Q: The target is the nickel-type superoxide dismutase maturation protease from Cellvibrionales.

Target sequence: MSKIKLYKVTGESMLPTFRSGDYVLALKRRRIALDIGDVVVVQHPRFGTIIKRLTGITDGSTLLIAGDNRLASTPQPTLGSITPEQVIGKVIFHIAGQKTSVTHH

Starting nanobody, numbered sequentially along its chain: EVQLVESGGGLVRAGGSLRLSCAASLRDFDTDGFAIGWFRQDPGKEREFVAAIGWIDGSTSYPDSVKGRFTISKDNARNAVYLQMNNLKPEDTAVYYCAVGIVGRTGASYYIYWGQGTQVTVSS

A: The structures and binding outcomes here are all computer predictions, not measurements.

Q: The first trial makes the binder swaps D28Y, D30G and Y110D. Is this variant a poorer binder than the starting design?

A: Yes, it is predicted to be far poorer, so the start remains the incumbent. Originally, binder D28 and D30 make backbone hydrogen bonds with target I4, D30 forms a salt bridge with target K5, and binder Y110 rests against target Y23 and G97. The variant has no reliable pose, and the blame cannot be divided.

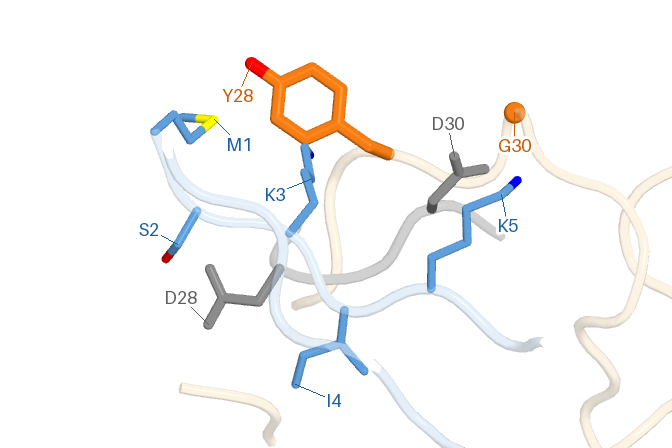
D30G and D28Y overlaid on the earlier pose near target K3, I4 and K5, with old side chains gray, new ones orange and target residues blue. Each close-up shows one of several predicted models, with close polar atoms joined by dashes; the text goes by what most predictions agree on, which may be fewer bonds.

Q: Does R27S gain or lose affinity for the target?

A: Neither; predicted affinity is about the same, and the swap is not kept. Both arginine and serine at this CDR1 position hydrogen-bond to target K3 through their backbone, which suggests the side chain matters little.

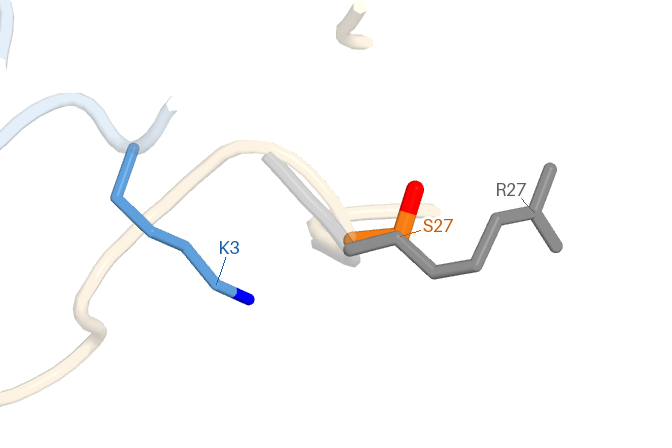
R27S beside target K3.

Q: What does D28G do to binding?

A: It strengthens predicted binding, and the variant becomes the incumbent. Glycine keeps the backbone hydrogen bond with target I4, while binder R27 loses its bond to target K3. These contacts don't explain the gain, though glycine's flexibility may let CDR1 lie more comfortably along the target strand.

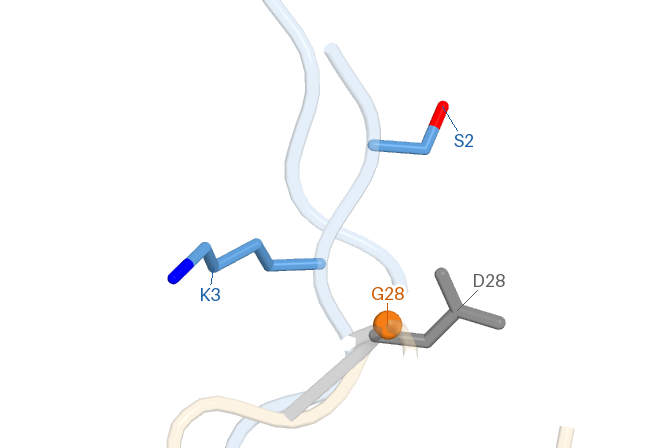
D28G beside target S2 and K3.

Q: Would the Y110T variant outcompete the incumbent?

A: No, it is expected to lose by a wide margin. In CDR3, the tyrosine lies against target Y23 and G97, whereas threonine only grazes target I95, A96 and Q98. Binder R105 rearranges, trading its hydrogen bond to target Y23 for one to the G21 backbone and settling against Y23 and Q98. That apparently cannot make up for the missing ring.

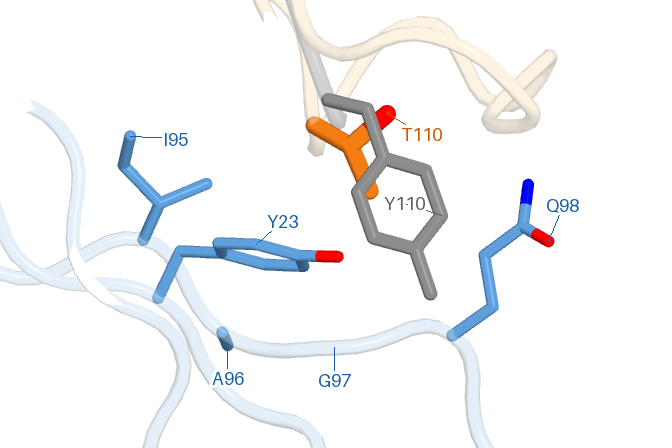
Y110T among target Y23, I95, G97 and Q98.

Q: Is a variant with F29L, I102L and Y110F a poorer binder than the incumbent?

A: Yes, a poorer one in the prediction. The leucines preserve the old contacts, L29 with target I4 and L102 with target L6, Y23 and I95. Binder F110, however, loses its packing against target Y23 and G97, and binder R105 stops hydrogen-bonding to Y23. The tyrosine hydroxyl may help seat the ring, although this trial doesn't isolate it.

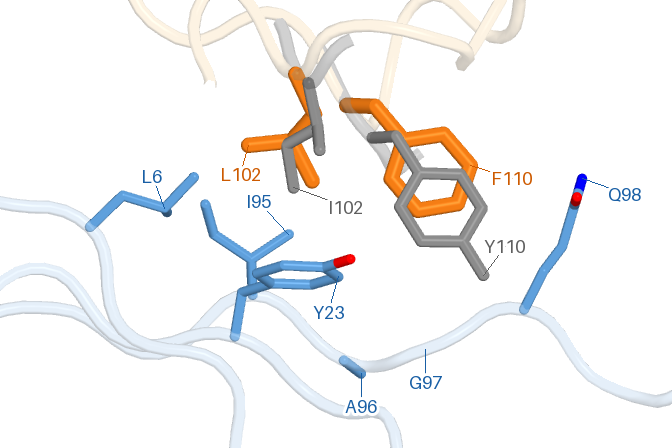
I102L and Y110F near target L6, Y23, I95 and G97.

Q: Tell me whether combining F29W, I102Y and S109D gains or loses affinity.

A: It loses a great deal of predicted affinity, and no dependable pose emerges. In the incumbent, F29 meets target I4, I102 sits against target L6, Y23 and I95, and S109 brushes the target around A96. Larger rings might crowd the hydrophobic contacts, but the new charge could also contribute.

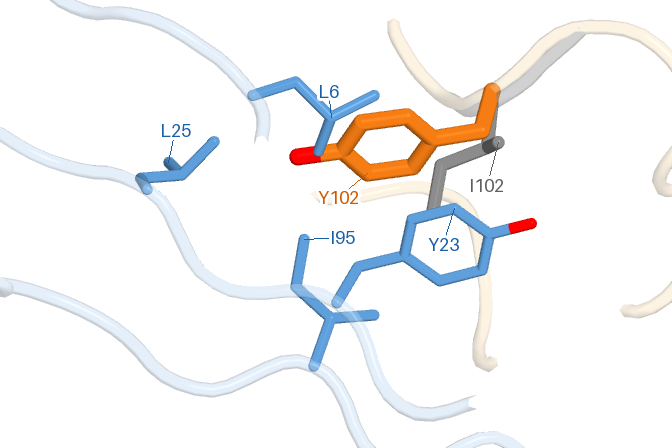
I102Y overlaid on the earlier pose near target L6, Y23, L25 and I95.

Q: What do D30W, D32L and I102L do to binding?

A: They sharply weaken modelled binding and leave the binder's placement uncertain. Binder D32 has only a glancing contact with target L6 to lose, while I102 lies in the hydrophobic patch and D30 pairs with target K5. Tryptophan cannot form that salt bridge, making D30W a reasonable suspect.

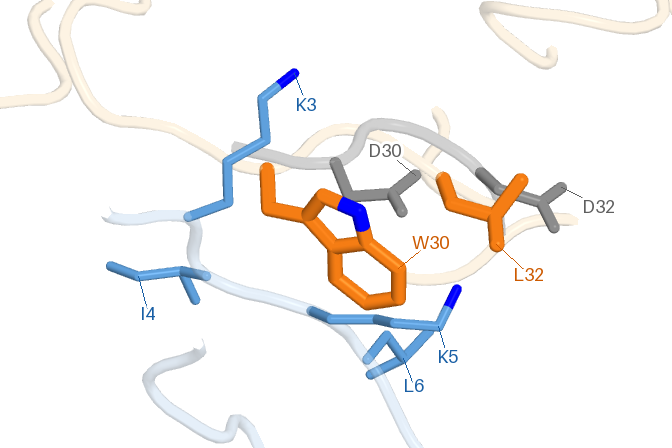
D30W and D32L overlaid on the earlier pose along target K3 to L6.

Q: Would a variant with R105Y, Y110L and Y113I outcompete the incumbent?

A: No, it is predicted to fall far behind. Binder R105 hydrogen-bonds to target Y23 and sits near the like-charged K8; its replacement simply leans on Y23. Binder L110 loses the tyrosine's hold on target Y23 and only skims I95 to G97. Position 113 makes no steady contact either way. The loss at 110 resembles that of Y110T and may be the main cost.

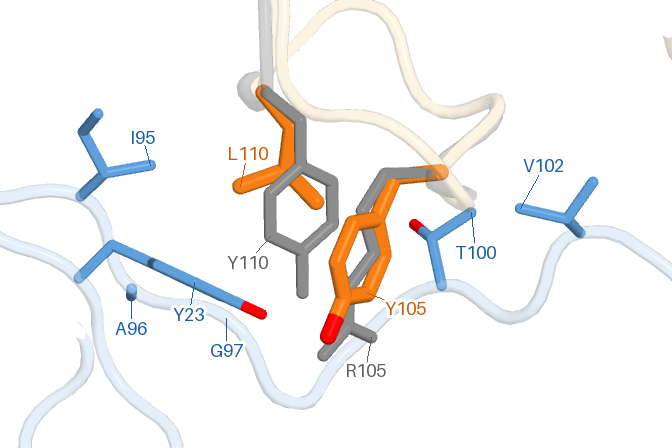
Y110L and R105Y near target Y23, I95 and G97, with the old binder overlaid on the new pose.

Q: Do W55Y, I102V and V103A make a poorer binder?

A: No, a better predicted binder, and all three swaps are carried forward. Binder V102 still touches target L6 and Y23, though in this structure it lacks isoleucine's contact with I95. Binder positions 55 and 103 have no lasting target contact before or after. The contacts offer no clear explanation, and no single swap can take the credit.

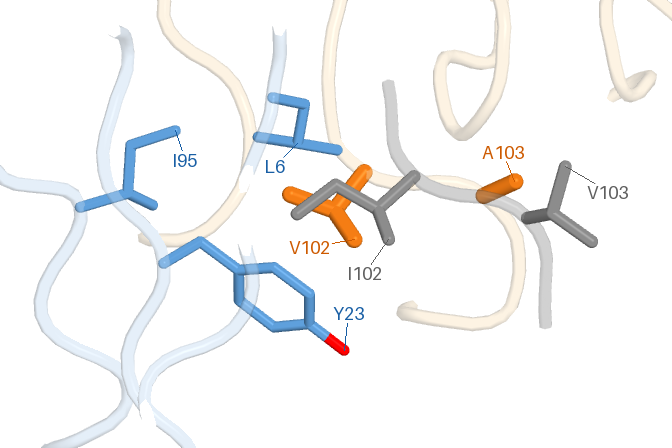
I102V and V103A near target L6, Y23 and I95.

Q: Does the variant with R105E, S109T and Y113I gain or lose affinity?

A: It loses heavily in computed affinity, with no trustworthy pose. Binder R105 lies close to target K8, so glutamate could in principle turn repulsion into attraction, but no benefit shows in this combination. Binder S109 and Y113 have only faint contacts, around target G97 and at L25 respectively, so the cause is unresolved.

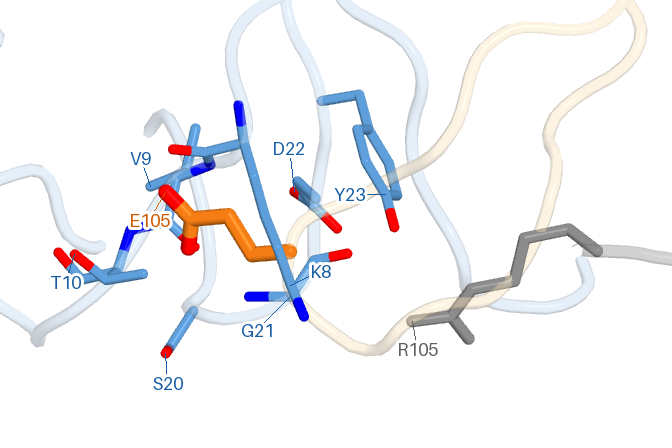
R105E overlaid on the earlier pose near target K8, G21, D22 and Y23.

Q: What happens to binding with S109F, I112L and Y113S?

A: It is predicted to weaken greatly, and the binder cannot be placed reliably. Of the original residues, only binder I112 is well engaged, against target L25, F93 and I95. Leucine branches differently and may fit that surface less well, but adding a ring at 109 or removing one at 113 could also disturb CDR3.

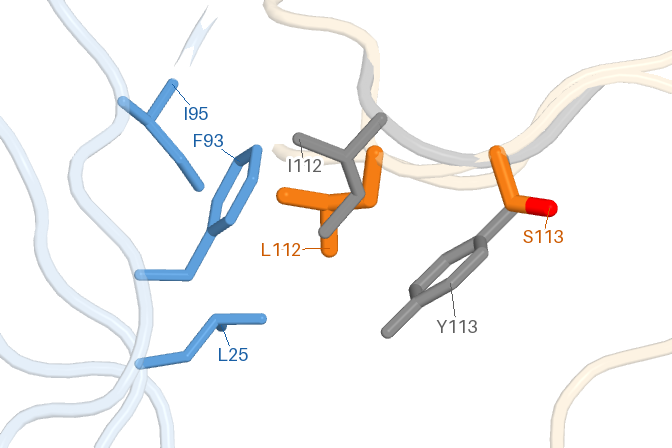
I112L and Y113S overlaid on the earlier pose near target L25, F93 and I95.

Q: Would a variant carrying G28D, F34W and V102W outcompete the incumbent?

A: No, the prediction has it losing badly, without a settled pose. G28D reverses an earlier gain beside target I4. Binder F34 covers target L6 and L25, and binder V102 covers target L6 and Y23, so two tryptophans converging on L6 may be too bulky.

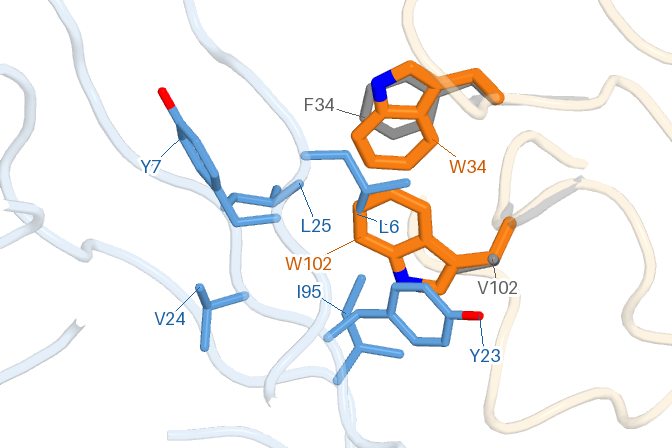
V102W and F34W overlaid on the earlier pose near target L6, Y23 and L25.

Q: Is the variant with R105K, S109E and I112A a poorer binder?

A: Yes, it is modelled as poorer despite several new contacts. Binder K105 meets target Y23, and E109 presses on target G97, which serine only brushed. Binder A112 keeps target F93 and I95 but gives up L25, which binder Y113 now touches. Thinner hydrophobic packing at 112 may outweigh the additions.

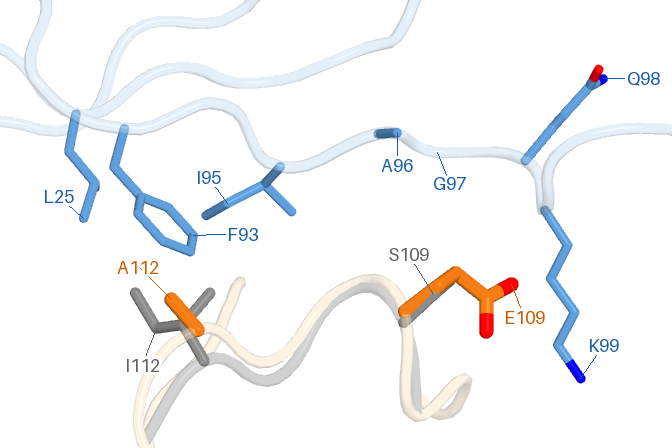
I112A and S109E near target L25, F93, I95 and G97.

Q: Tell me whether I36V, I56T and Y110W together gain or lose affinity.

A: They gain predicted affinity, giving a new incumbent. Binder W110 lies against target Y23 and G97 as tyrosine did, and binder S109 gains a hydrogen bond to the G97 backbone. The broader ring plausibly seats this part of CDR3 better. Binder positions 36 and 56 make no steady target contact, but could help indirectly.

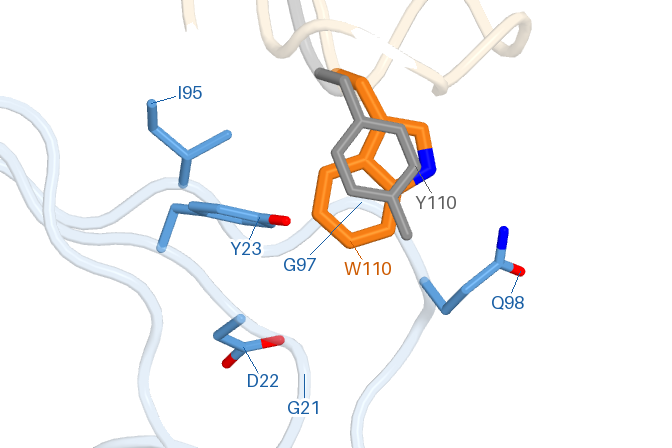
Y110W among target Y23, I95, G97 and Q98.

Q: What does G33S do to binding?

A: It greatly weakens predicted binding. Binder G33 hardly reaches target L6 and serine makes fuller contact, so the contacts don't account for the drop. CDR1 may need a backbone shape, or a close fit, that glycine allows.

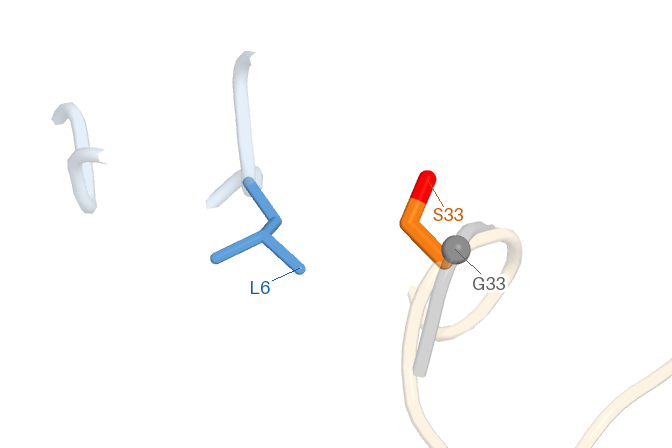
G33S beside target L6.

Q: Would a variant with G33N, R105I and S109K outcompete the incumbent?

A: No, it is expected to lose decisively. Binder N33 contacts target L6, I105 rests on target Y23 and removes the like charge near K8, and K109 keeps the bond to target G97 while leaning on Q98. Those contacts look harmless, but given G33S, losing the glycine could be enough.

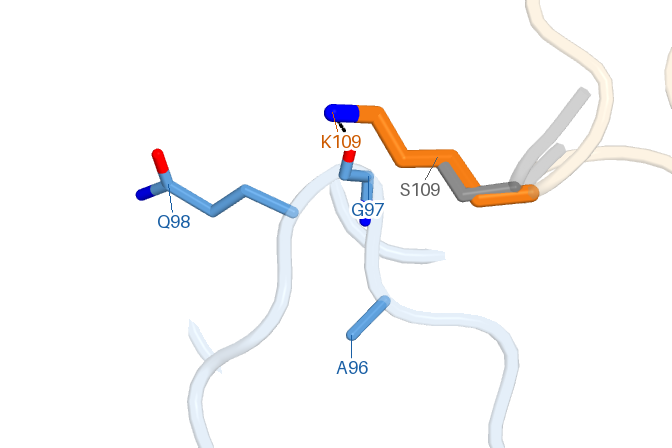
S109K beside target A96, G97 and Q98.

Q: Is the W110K variant a poorer binder than the incumbent?

A: Yes, it is predicted to be poorer. Lysine still touches target G97 and hydrogen-bonds to its backbone, but binder S109 loses its own bond there, and position 110 loses contact with target Y23. A flexible, charged chain seems a poor substitute for a broad ring spanning both residues.

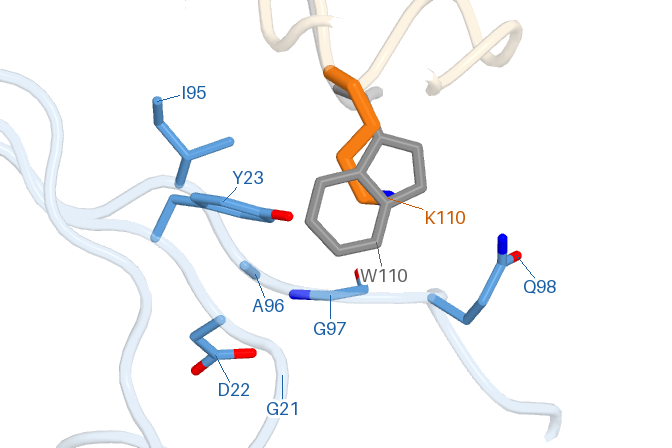
W110K among target Y23, I95 and G97.

Q: Does D30W alone gain or lose affinity?

A: It loses much of the computed affinity, and the pose shifts. Tryptophan retains the backbone bond with target I4 and lies against target K3 and K5, but the salt bridge to K5 is gone. This lysine-rich strand appears to prefer a small acidic partner to a bulky aromatic one.

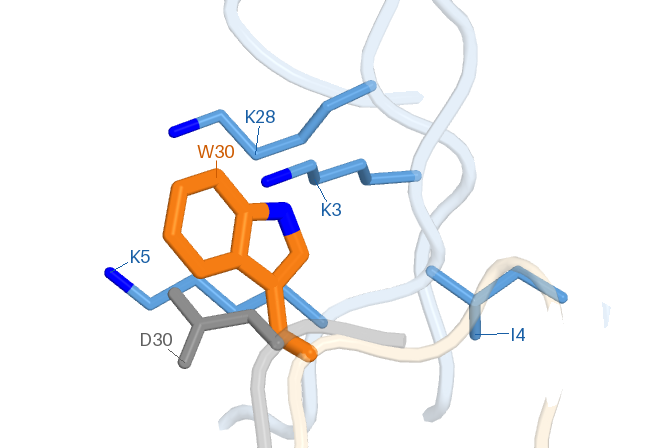
D30W beside target K3, I4 and K5.

Q: What do F29M, D30I and W110H do to binding?

A: They weaken predicted binding severely, leaving no convincing pose. The swaps replace the ring on target I4, remove the charge paired with target K5, and shrink the ring on target Y23 and G97. CDR1 and CDR3 probably both suffer, though their shares are unknown.

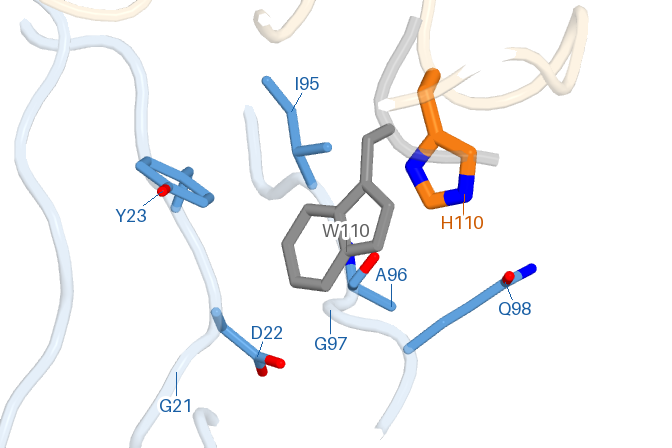
W110H overlaid on the earlier pose near target Y23, I95 and G97.

Q: Which design is best overall?

A: The incumbent carrying D28G, I36V, W55Y, I56T, I102V, V103A and Y110W. It is predicted to bind far better than the start, with a confidently modelled interface.

Its sequence: EVQLVESGGGLVRAGGSLRLSCAASLRGFDTDGFAVGWFRQDPGKEREFVAAIGYTDGSTSYPDSVKGRFTISKDNARNAVYLQMNNLKPEDTAVYYCAVGVAGRTGASWYIYWGQGTQVTVSS

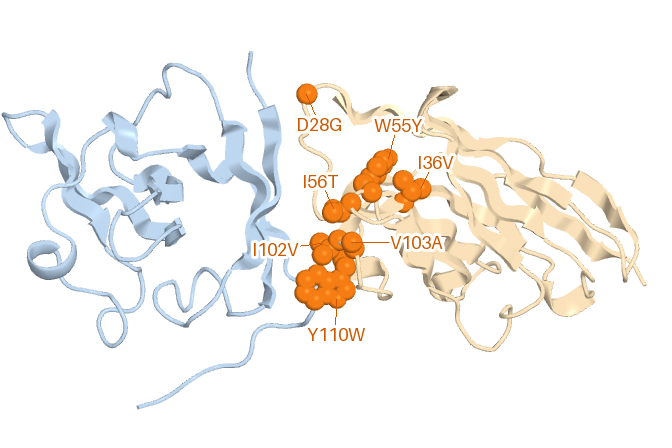
The whole final complex, with the target pale blue, the binder pale orange and side chains that differ from the start as orange spheres.

Q: What does this target want from a binder?

A: In CDR1, the predictions favor backbone pairing with target I4 through binder G28 and D30, with F29 against I4 and the acidic side chain of D30 meeting target K5. They prefer glycine to aspartate at 28, and glycine to serine at 33.

They also favor hydrophobic cover over the target's strands. In the final complex, binder F34 lies on target L6 and L25, V102 on target L6, Y23 and I95, and I112 on target L25, F93 and I95. Binder position 110 does best with tryptophan or tyrosine spanning target Y23 and G97, and in the best design S109 bonds to the G97 backbone.

The predictions argue most directly against putting tryptophan in place of the acid at 30, adding a side chain at 33, or losing the ring at 110. Bulkier residues at 34 and 102 and substitutes for I112 also fare poorly, though only tested alongside other swaps. Extra contacts alone are no assurance of better predicted binding.